# Side-chain changes in a minibinder against an amidohydrolase-related protein

The target was an amidohydrolase-related domain-containing protein from Pseudomonadota.

Target sequence: MISTEIQDRTPSFAVDTHAHVYDLTKYPLHESSGFSILANETGTAQQYAAVLNAHGMSHAVLINPLGGYGVDNRNMMNVIGASNGRFKGIAVVPHDITEEQLDAMISAGIAGIRFNLSFPASPALTGAGGARLLSLAEERDLIVQIHYHEEAHLLAAFDILRLSRSPIVIDHCGRPILEKGVNQPGFQALLELGRSQNAIIKLSGLFRFSGQGWPYHDAEPYVAKLIEAFSEERCIWGSDWPFLRARTRIDYGPELGTLSHWFPDIQSQRKVLWDNPARIFGFKEE

Starting binder sequence: GDDEPGPVGFLFSHSSPEQNYAYLESLIKKYPEIAPLVQKVKDTLKEANAKGVDFKHLDSNLTEEQSKNMKEFLKFVGELIDD

Predicted structure:
């Protein structure tokens, strides 16, 4: 019988580093987010735990859903608190968060903060407010997780990210436009972050930018370049469950299975699924 | 205390006015078909900022025409974002 209790993890060690959870009865979506999501596309932490248990995933990193929840991290924090160390979180925080509030979040299991460079409801990485958040993150060894939809937004932030002392995680392969080829400026800048800044790449969300769909043959040259530039030790995987706004049918098993295309060697898969995220997010084997 | 922002305030109150303008400029350049709408949204934000309106309170400080433009804009931008 597969457990649906959020604290009940599988005996194998593997981390899903990217998922969103909702509780619409307790925390309704902010209608005002400008994010078009349907309630029936969302999922609860209990549903997500059942998915993890069915696929042998022991741990996860929850990402506060910018769409629908914005800077309201309460559902994610509640779930982390009930998870008995199974979950860590990445928060979306306002520029004026107090040090006391941030430290309380860290004590509760928040490992980093996320910026969406392409959506203004995400507090900006640039300017005095962004600089303040980056300074707070550096002082606390917090991960700075970056999502962008446009290469221009990465390029504009490039010097900030290159010079940051925080661990930088780049979401969803950096969302390249596959028709443009690997020499597109944003993708080349991303590769440079991998080589010179020791950034971390999340091999995730291929369904969001692939034109061919599963098994994502059109993305293969890009993933190969990412592995080369970031090295195997700085690659991680996430499902992006519950696949909000997906244009095609997405199932968890096939998405997890794409790792065998990128990493045929089982030892490499274990690095990407466990050794790397355990080190980066602070999970223990116990 | 402070009221929850409406939809427009929620979108625009987490970044500085200048950062919001830059975002809207990027949309104008990328999506010529909706550039007139996005320009109207930008003009609305600039007018509000010049009057000292905190963007958290934008929804209650819009004319009927501005509110209509914002609703159309929110629908458009809601199709662009994912997580």
């Amino acid at each position: 019988m597969i457990s649906t209790e959020i604290q009940d993890r599988t005996p194998s060690f593997a981390v899903d580093t990217h998922a969103h959870v909702y509780d619409l009865t307790k925390y309704p979506l902010h209608e005002s987010s400008g994010f078009s999501i349907l309630a029936n596309e969302t999922g609860t932490a209990q549903q997500y735990a059942a998915v993890l248990n069915a696929h042998g995933m022991s741990h996860a990193v929850l990402i506060n859903p910018l769409g629908g929840y914005g800077v309201d991290n309460r559902n994610m924090m509640n779930v982390i608190g009930a998870s008995n160390g199974r979950f860590k979180g990445i928060a979306v925080v306002p520029h004026d968060i107090t040090e006391e509030q941030l430290d309380a979040m860290i004590s509760a299991g928040i490992a980093g903060i996320r910026f969406n460079l392409s959506f203004p409801a995400s507090p900006a990485l640039t300017g005095a407010g962004g600089a303040r958040l980056l300074s707070l993150a550096e002082e606390r060894d917090l991960i700075v997780q970056i999502h962008y939809h446009e290469e221009a937004h990465l390029l504009a932030a490039f010097d900030i990210l290159r010079l940051s002392r925080s661990p930088i995680v780049i979401d969803h392969c950096g969302r390249p436009i596959l028709e443009k080829g690997v020499n597109q400026p944003g993708f080349q800048a991303l590769l440079e972050l991998g080589r010179s800044q020791n950034a971390i790449i999340k091999l995730s969300g291929l369904f969001r930018f692939s034109g061919q769909g599963w098994p994502y043959h059109d993305a293969e040259p890009y993933v190969a370049k990412l592995i080369e530039a970031f090295s195997e030790e700085r690659c991680i995987w996430g499902s992006d469950w519950p696949f909000l706004r997906a244009r095609t049918r997405i199932d968890y098993g096939p998405e997890l299975g794409t790792l065998s295309h990128w990493f045929p060697d089982i030892q490499s898969q274990r690095k990407v699924l466990w050794d790397n995220p355990a080190r980066i997010f602070g999970f223990k084997e116990e | 205390g402070d009221d929850e922002p409406g939809p427009v305030g929620f979108l625009f109150s987490h970044s500085s006015p200048e950062q919001n303008y830059a975002y809207l400029e990027s949309l104008i350049k990328k999506y010529p078909e909706i550039a007139p709408l996005v320009q109207k949204v930008k003009d609305t934000l600039k007018e509000a900022n010049a009057k000292g309106v905190d963007f958290k309170h934008l929804d209650s400080n819009l004319t009927e025409e501005q509110s209509k433009n914002m609703k159309e804009f929110l629908k458009f931008v809601g199709e662009l974002i994912d997580d």

However plausible, all structures and binding effects described here were computed, not measured.

(1) The first mutant combined Asp82His and Asp83Asn. Binder Asp82 had formed salt bridges with target Arg175 and Arg208, while the terminal Asp83 had paired with target Arg114. The changes were predicted to be highly detrimental to binding relative to the starting design, which remained the parent. The mutant could not be placed reliably on the target, plausibly because two negative charges had been withdrawn from an arginine-rich site.

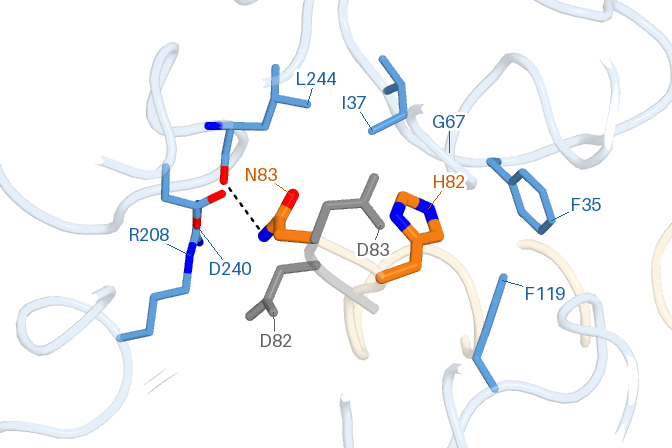
Asp82His and Asp83Asn near target Phe35, Gly67 and Arg208, with old side chains gray, new ones orange and target residues blue. Here and below, any dashes link polar atoms that lie close in one sampled model; the text follows the consensus of the predictions, so the two can differ.

(2) Gly6Gln was paired with Asp82Asn, replacing a loop glycine that grazed target Ser32 and the aspartate that bridged two target arginines. Once both were introduced, the modelled interaction weakened sharply, and the parent was kept. No dependable binding geometry emerged. Asparagine is close to aspartate in shape, so lost charge was a likely cause, although Gly6Gln may have contributed.

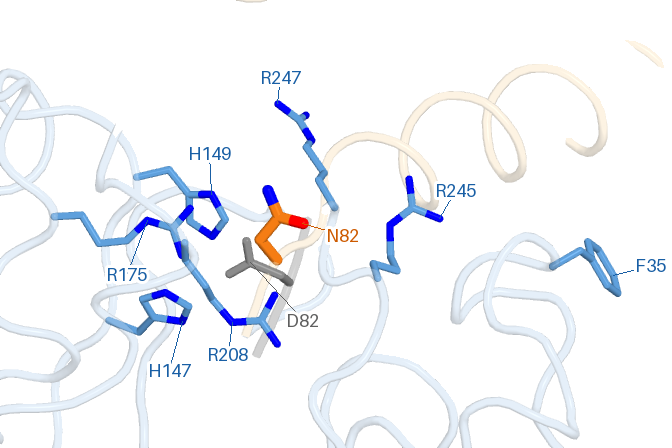
Asp82Asn near target His149, Arg175 and Arg208.

(3) Phe10Leu and Asp83Leu replaced a first-helix ring lying against target His30, Ser32, Ser33, Gly70 and Ala121, and the partner of target Arg114. The computed result was a large regression from the parent, which was retained. The binder's position became uncertain. Leucine could supply neither the salt bridge nor the side-chain hydrogen bonds of binder Asp83, which may explain the loss.

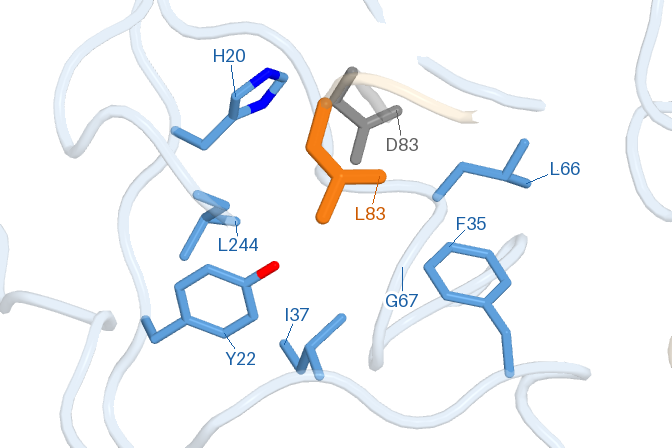
Asp83Leu near target His20, Leu66 and Gly67.

(4) His14Ile and Ser15Arg altered the loop after the binder's first helix. The histidine had rested on target Ala121 and Pro123, and the serine had brushed target Pro120, Ser122 and Ala124. Under these changes the interface was expected to become weaker, and neither was kept. Without a reliable model of the complex, the cause stayed unresolved.

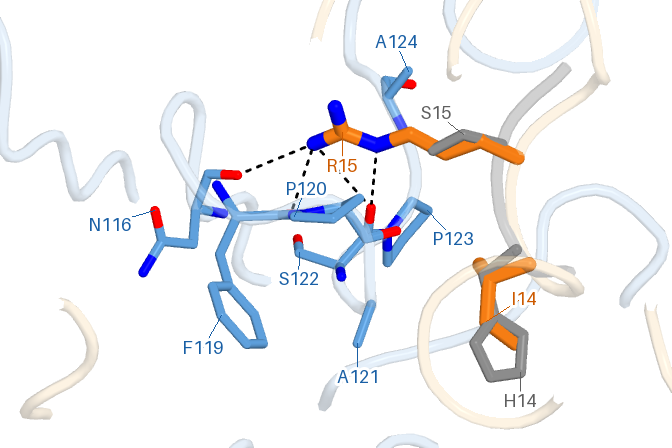
His14Ile and Ser15Arg beside the target loop from Phe119 to Ala124.

(5) Tyr23Phe removed the hydroxyl from a second-helix residue that touched target Ser118 and Pro120. It was predicted to benefit binding, and the mutant became the parent. The new ring lay against target Phe119 and Pro120, while binder Asp82 gained a hydrogen bond to target His149. This nonpolar patch probably suited a ring without a polar tip.

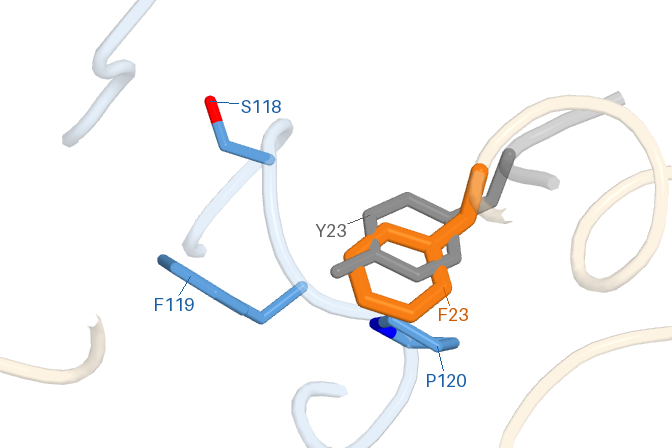
Tyr23Phe beside target Ser118, Phe119 and Pro120.

(6) Ser15Tyr was combined with Gln19Asp. In the parent, the serine hydrogen-bonded to the backbone of target Pro120, and the second-helix glutamine to both backbone and side chain of target Thr126. With these changes, the predicted interaction weakened greatly, and both were dropped. Binder Tyr15 bonded to the backbone of target Phe119 and Ser122, but the shorter aspartate scarcely reached target Thr126, and binder Leu11 lost its backbone bond to target Ala121. The losses apparently outweighed the new bonds.

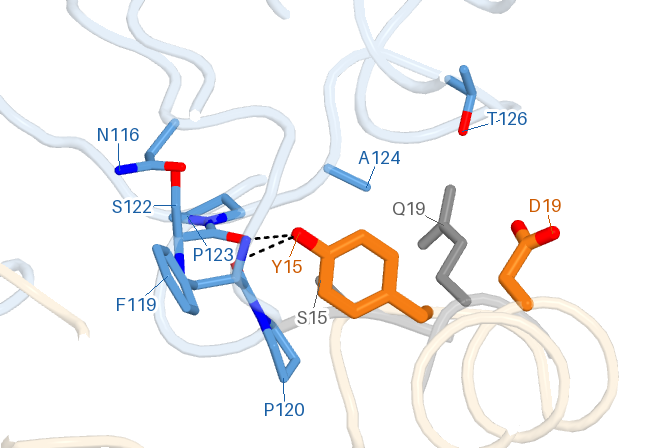
Ser15Tyr and Gln19Asp near target Pro120, Ala124 and Thr126.

(7) His14Tyr and Ile28Met replaced a histidine touching target Val71, Ala121 and Pro123, and a second-helix isoleucine with no lasting target contact. Computed binding showed essentially no change from the parent, which stayed in place. Binder Tyr14 still met target Val71 and Pro123, and the methionine made no consistent contact. One flat ring seemed able to stand in for another.

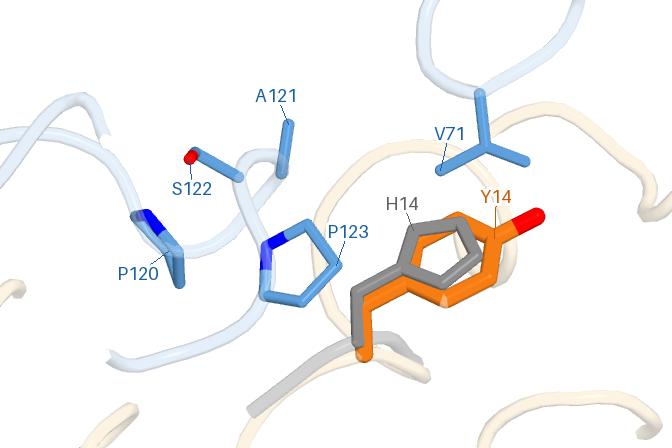
His14Tyr near target Val71, Ala121 and Pro123.

(8) Leu80Ile altered a fourth-helix residue that leaned on target Phe119. The interface was expected to become weaker under this change, so leucine was kept. Isoleucine reached the same ring, but binder Ile81 lost its backbone hydrogen bond to target Arg245, and binder Phe10 and Phe12 lost some packing. Branching closer to the backbone may have shifted the end of the helix.

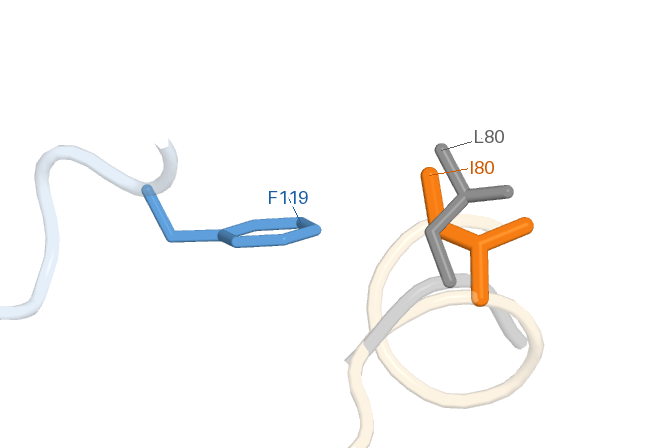
Leu80Ile beside target Phe119.

(9) Leu11Phe was paired with Ser26Asn. The first-helix leucine had contacted target Pro120 and Ala121, and the second-helix serine had lightly touched target His153. The pair was predicted to be beneficial for binding and was carried forward. Binder Phe11 preserved the packing and the backbone bond to target Ala121, while binder Asn26 hydrogen-bonded to target Glu150. Either the broader ring or the added bond could have been responsible.

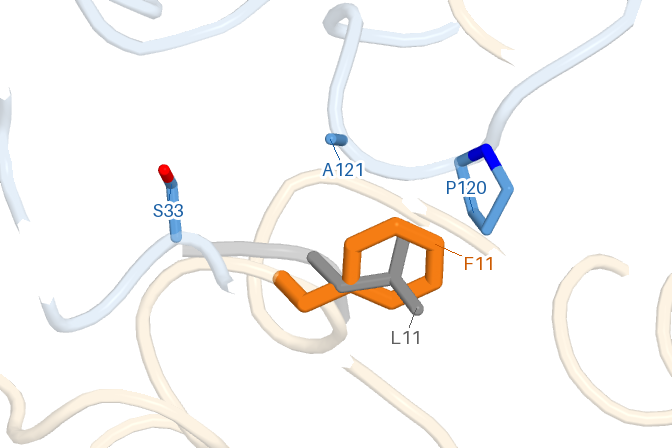
Leu11Phe near target Ser33, Pro120 and Ala121.

(10) Asp82Gln and Asp83Asn put amides in place of the acids paired with target Arg175, Arg208 and Arg114. Once they were introduced, the modelled interaction weakened severely, and the parent was retained. The binder's tail stayed in its pocket, with hydrogen bonds from the glutamine to target Arg175 and from the asparagine to target Tyr22, Leu66 and Gly67, but its salt bridges were gone. Neutral hydrogen bonds appeared to be a poor substitute for charge pairing.

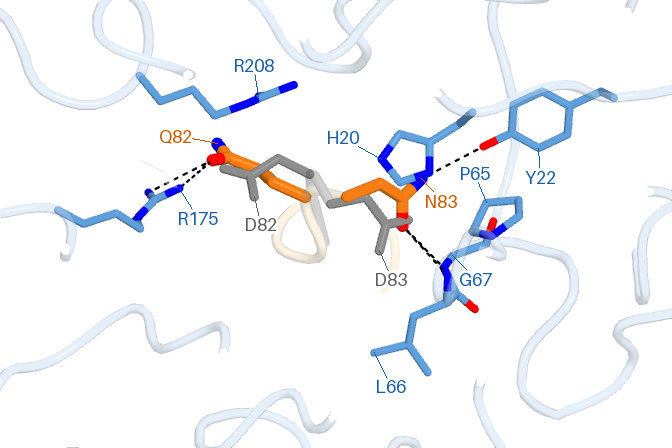
Asp82Gln and Asp83Asn near target His20, Tyr22, Arg175 and Arg208.

(11) Gly6Asn added a side chain where the binder had only skimmed target Ser32. The prediction was no appreciable change from the parent, and glycine was kept. The asparagine found no steady partner, suggesting that this position contributed little to the interface.

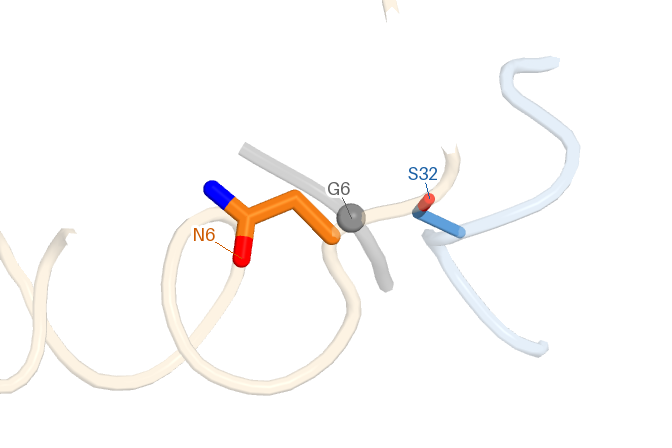
Gly6Asn near target Ser32.

(12) Phe23Met exchanged the ring on target Phe119 and Pro120 for a flexible chain. Under this change the interface was expected to become much weaker, and it was not adopted. Methionine additionally reached target Leu117 and Ser118, yet binder Phe11 and Ser15 lost their hydrogen bonds to the target backbone. A rigid ring may have been needed to keep this target loop seated against the binder.

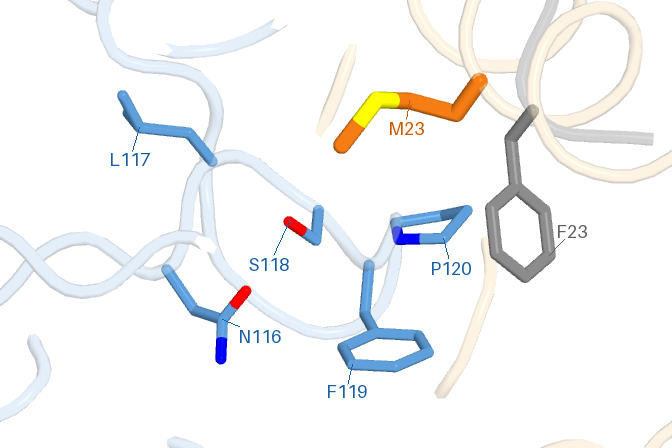
Phe23Met beside target Leu117, Ser118, Phe119 and Pro120.

(13) Phe10Gln and Phe23Trp replaced two rings, the first then touching target His30, Ser33 and Gly70, and the second target Phe119 and Pro120. Together they were predicted to benefit binding, and the mutant became the parent. Binder Trp23 kept the packing and added a hydrogen bond to the backbone of target Ser118. Binder Gln10 made only glancing contacts, and binder Asn26 lost its bond to target Glu150. The indole, offering both a ring and a donor, was a plausible source of the gain, but neither change was tested alone.

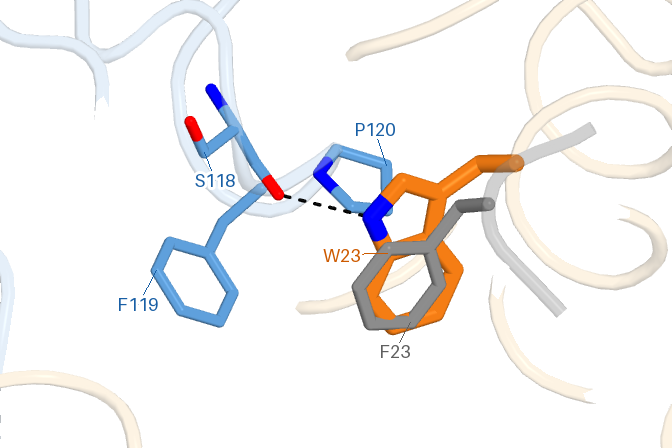
Phe23Trp beside target Ser118, Phe119 and Pro120.

(14) Pro7Phe and Leu80Asn replaced a first-helix proline nestled against target His30, Ser32 and Ser33, and the leucine on target Phe119. The computed outcome was a steep regression from the parent, and both were discarded. No trustworthy arrangement of the complex was obtained. Crowding by the larger ring, a polar amide facing target Phe119, or both may have been the cause.

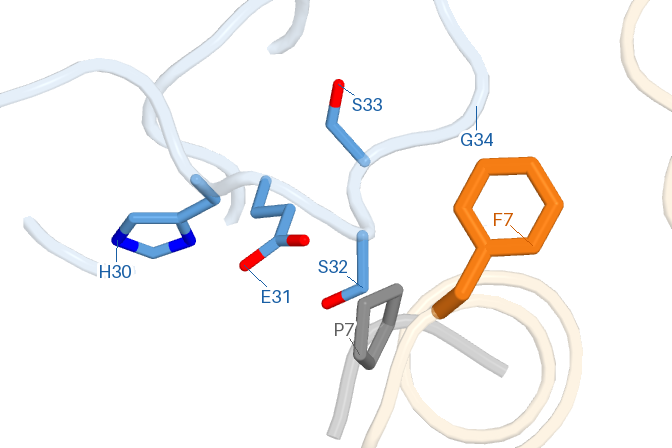
Pro7Phe near target His30, Ser32 and Ser33.

(15) Lys30Tyr replaced a second-helix lysine that formed a salt bridge with target Glu150. With tyrosine there, the interface was expected to become far weaker, and the parent was kept. The ring lay against the glutamate, and binder His14 lost contact with target Ala121. Packing probably could not make up for the missing positive charge.

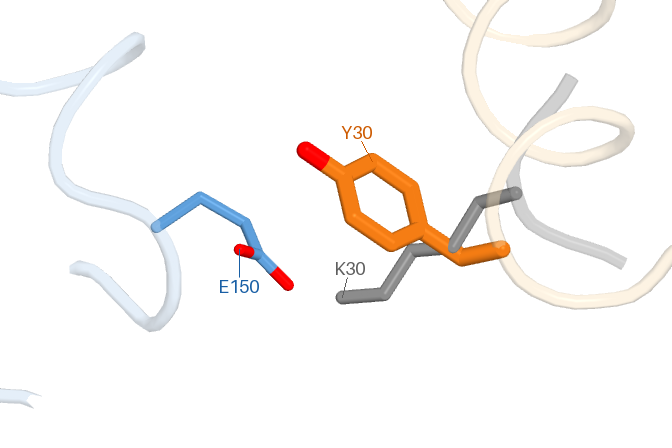
Lys30Tyr beside target Glu150.

The best design was mutant 13, which carried Phe10Gln, Leu11Phe, Tyr23Trp and Ser26Asn relative to the start and was predicted to bind far better.

Final binder sequence: GDDEPGPVGQFFSHSSPEQNYAWLENLIKKYPEIAPLVQKVKDTLKEANAKGVDFKHLDSNLTEEQSKNMKEFLKFVGELIDD

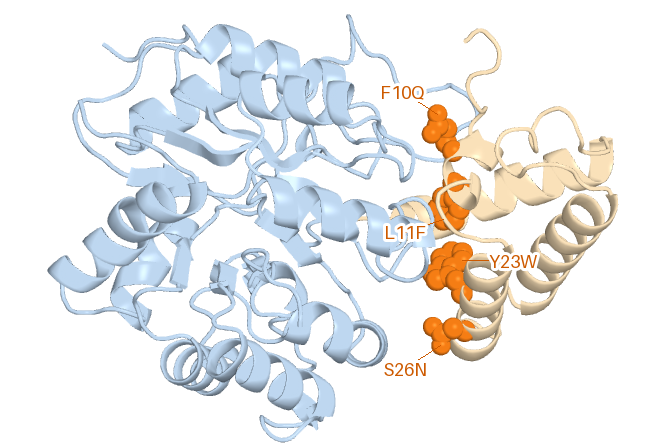
The final complex, with the target pale blue, the binder pale orange and side chains that differ from the start as orange spheres.

Overall, the predictions favored an acidic binder tail, with Asp82 and Asp83 engaging target Arg175, Arg208 and Arg114, and a positive side chain at binder position 30 facing target Glu150. Against the target loop from Ser118 to Ala121, they favored an aromatic ring at binder position 23 and leucine at 80. Phenylalanine outranked tyrosine and methionine at 23, while binder Trp23 and Phe11 were each favored as part of a pair. Designs that preserved the hydrogen bonds of binder Ser15 and Gln19 were also preferred, whereas binder positions 6, 14 and 28 tolerated asparagine, tyrosine and methionine, respectively. The predictions argued against neutralizing the tail or binder Lys30, removing the ring at 23, and accepting extra contacts at the cost of existing backbone hydrogen bonds.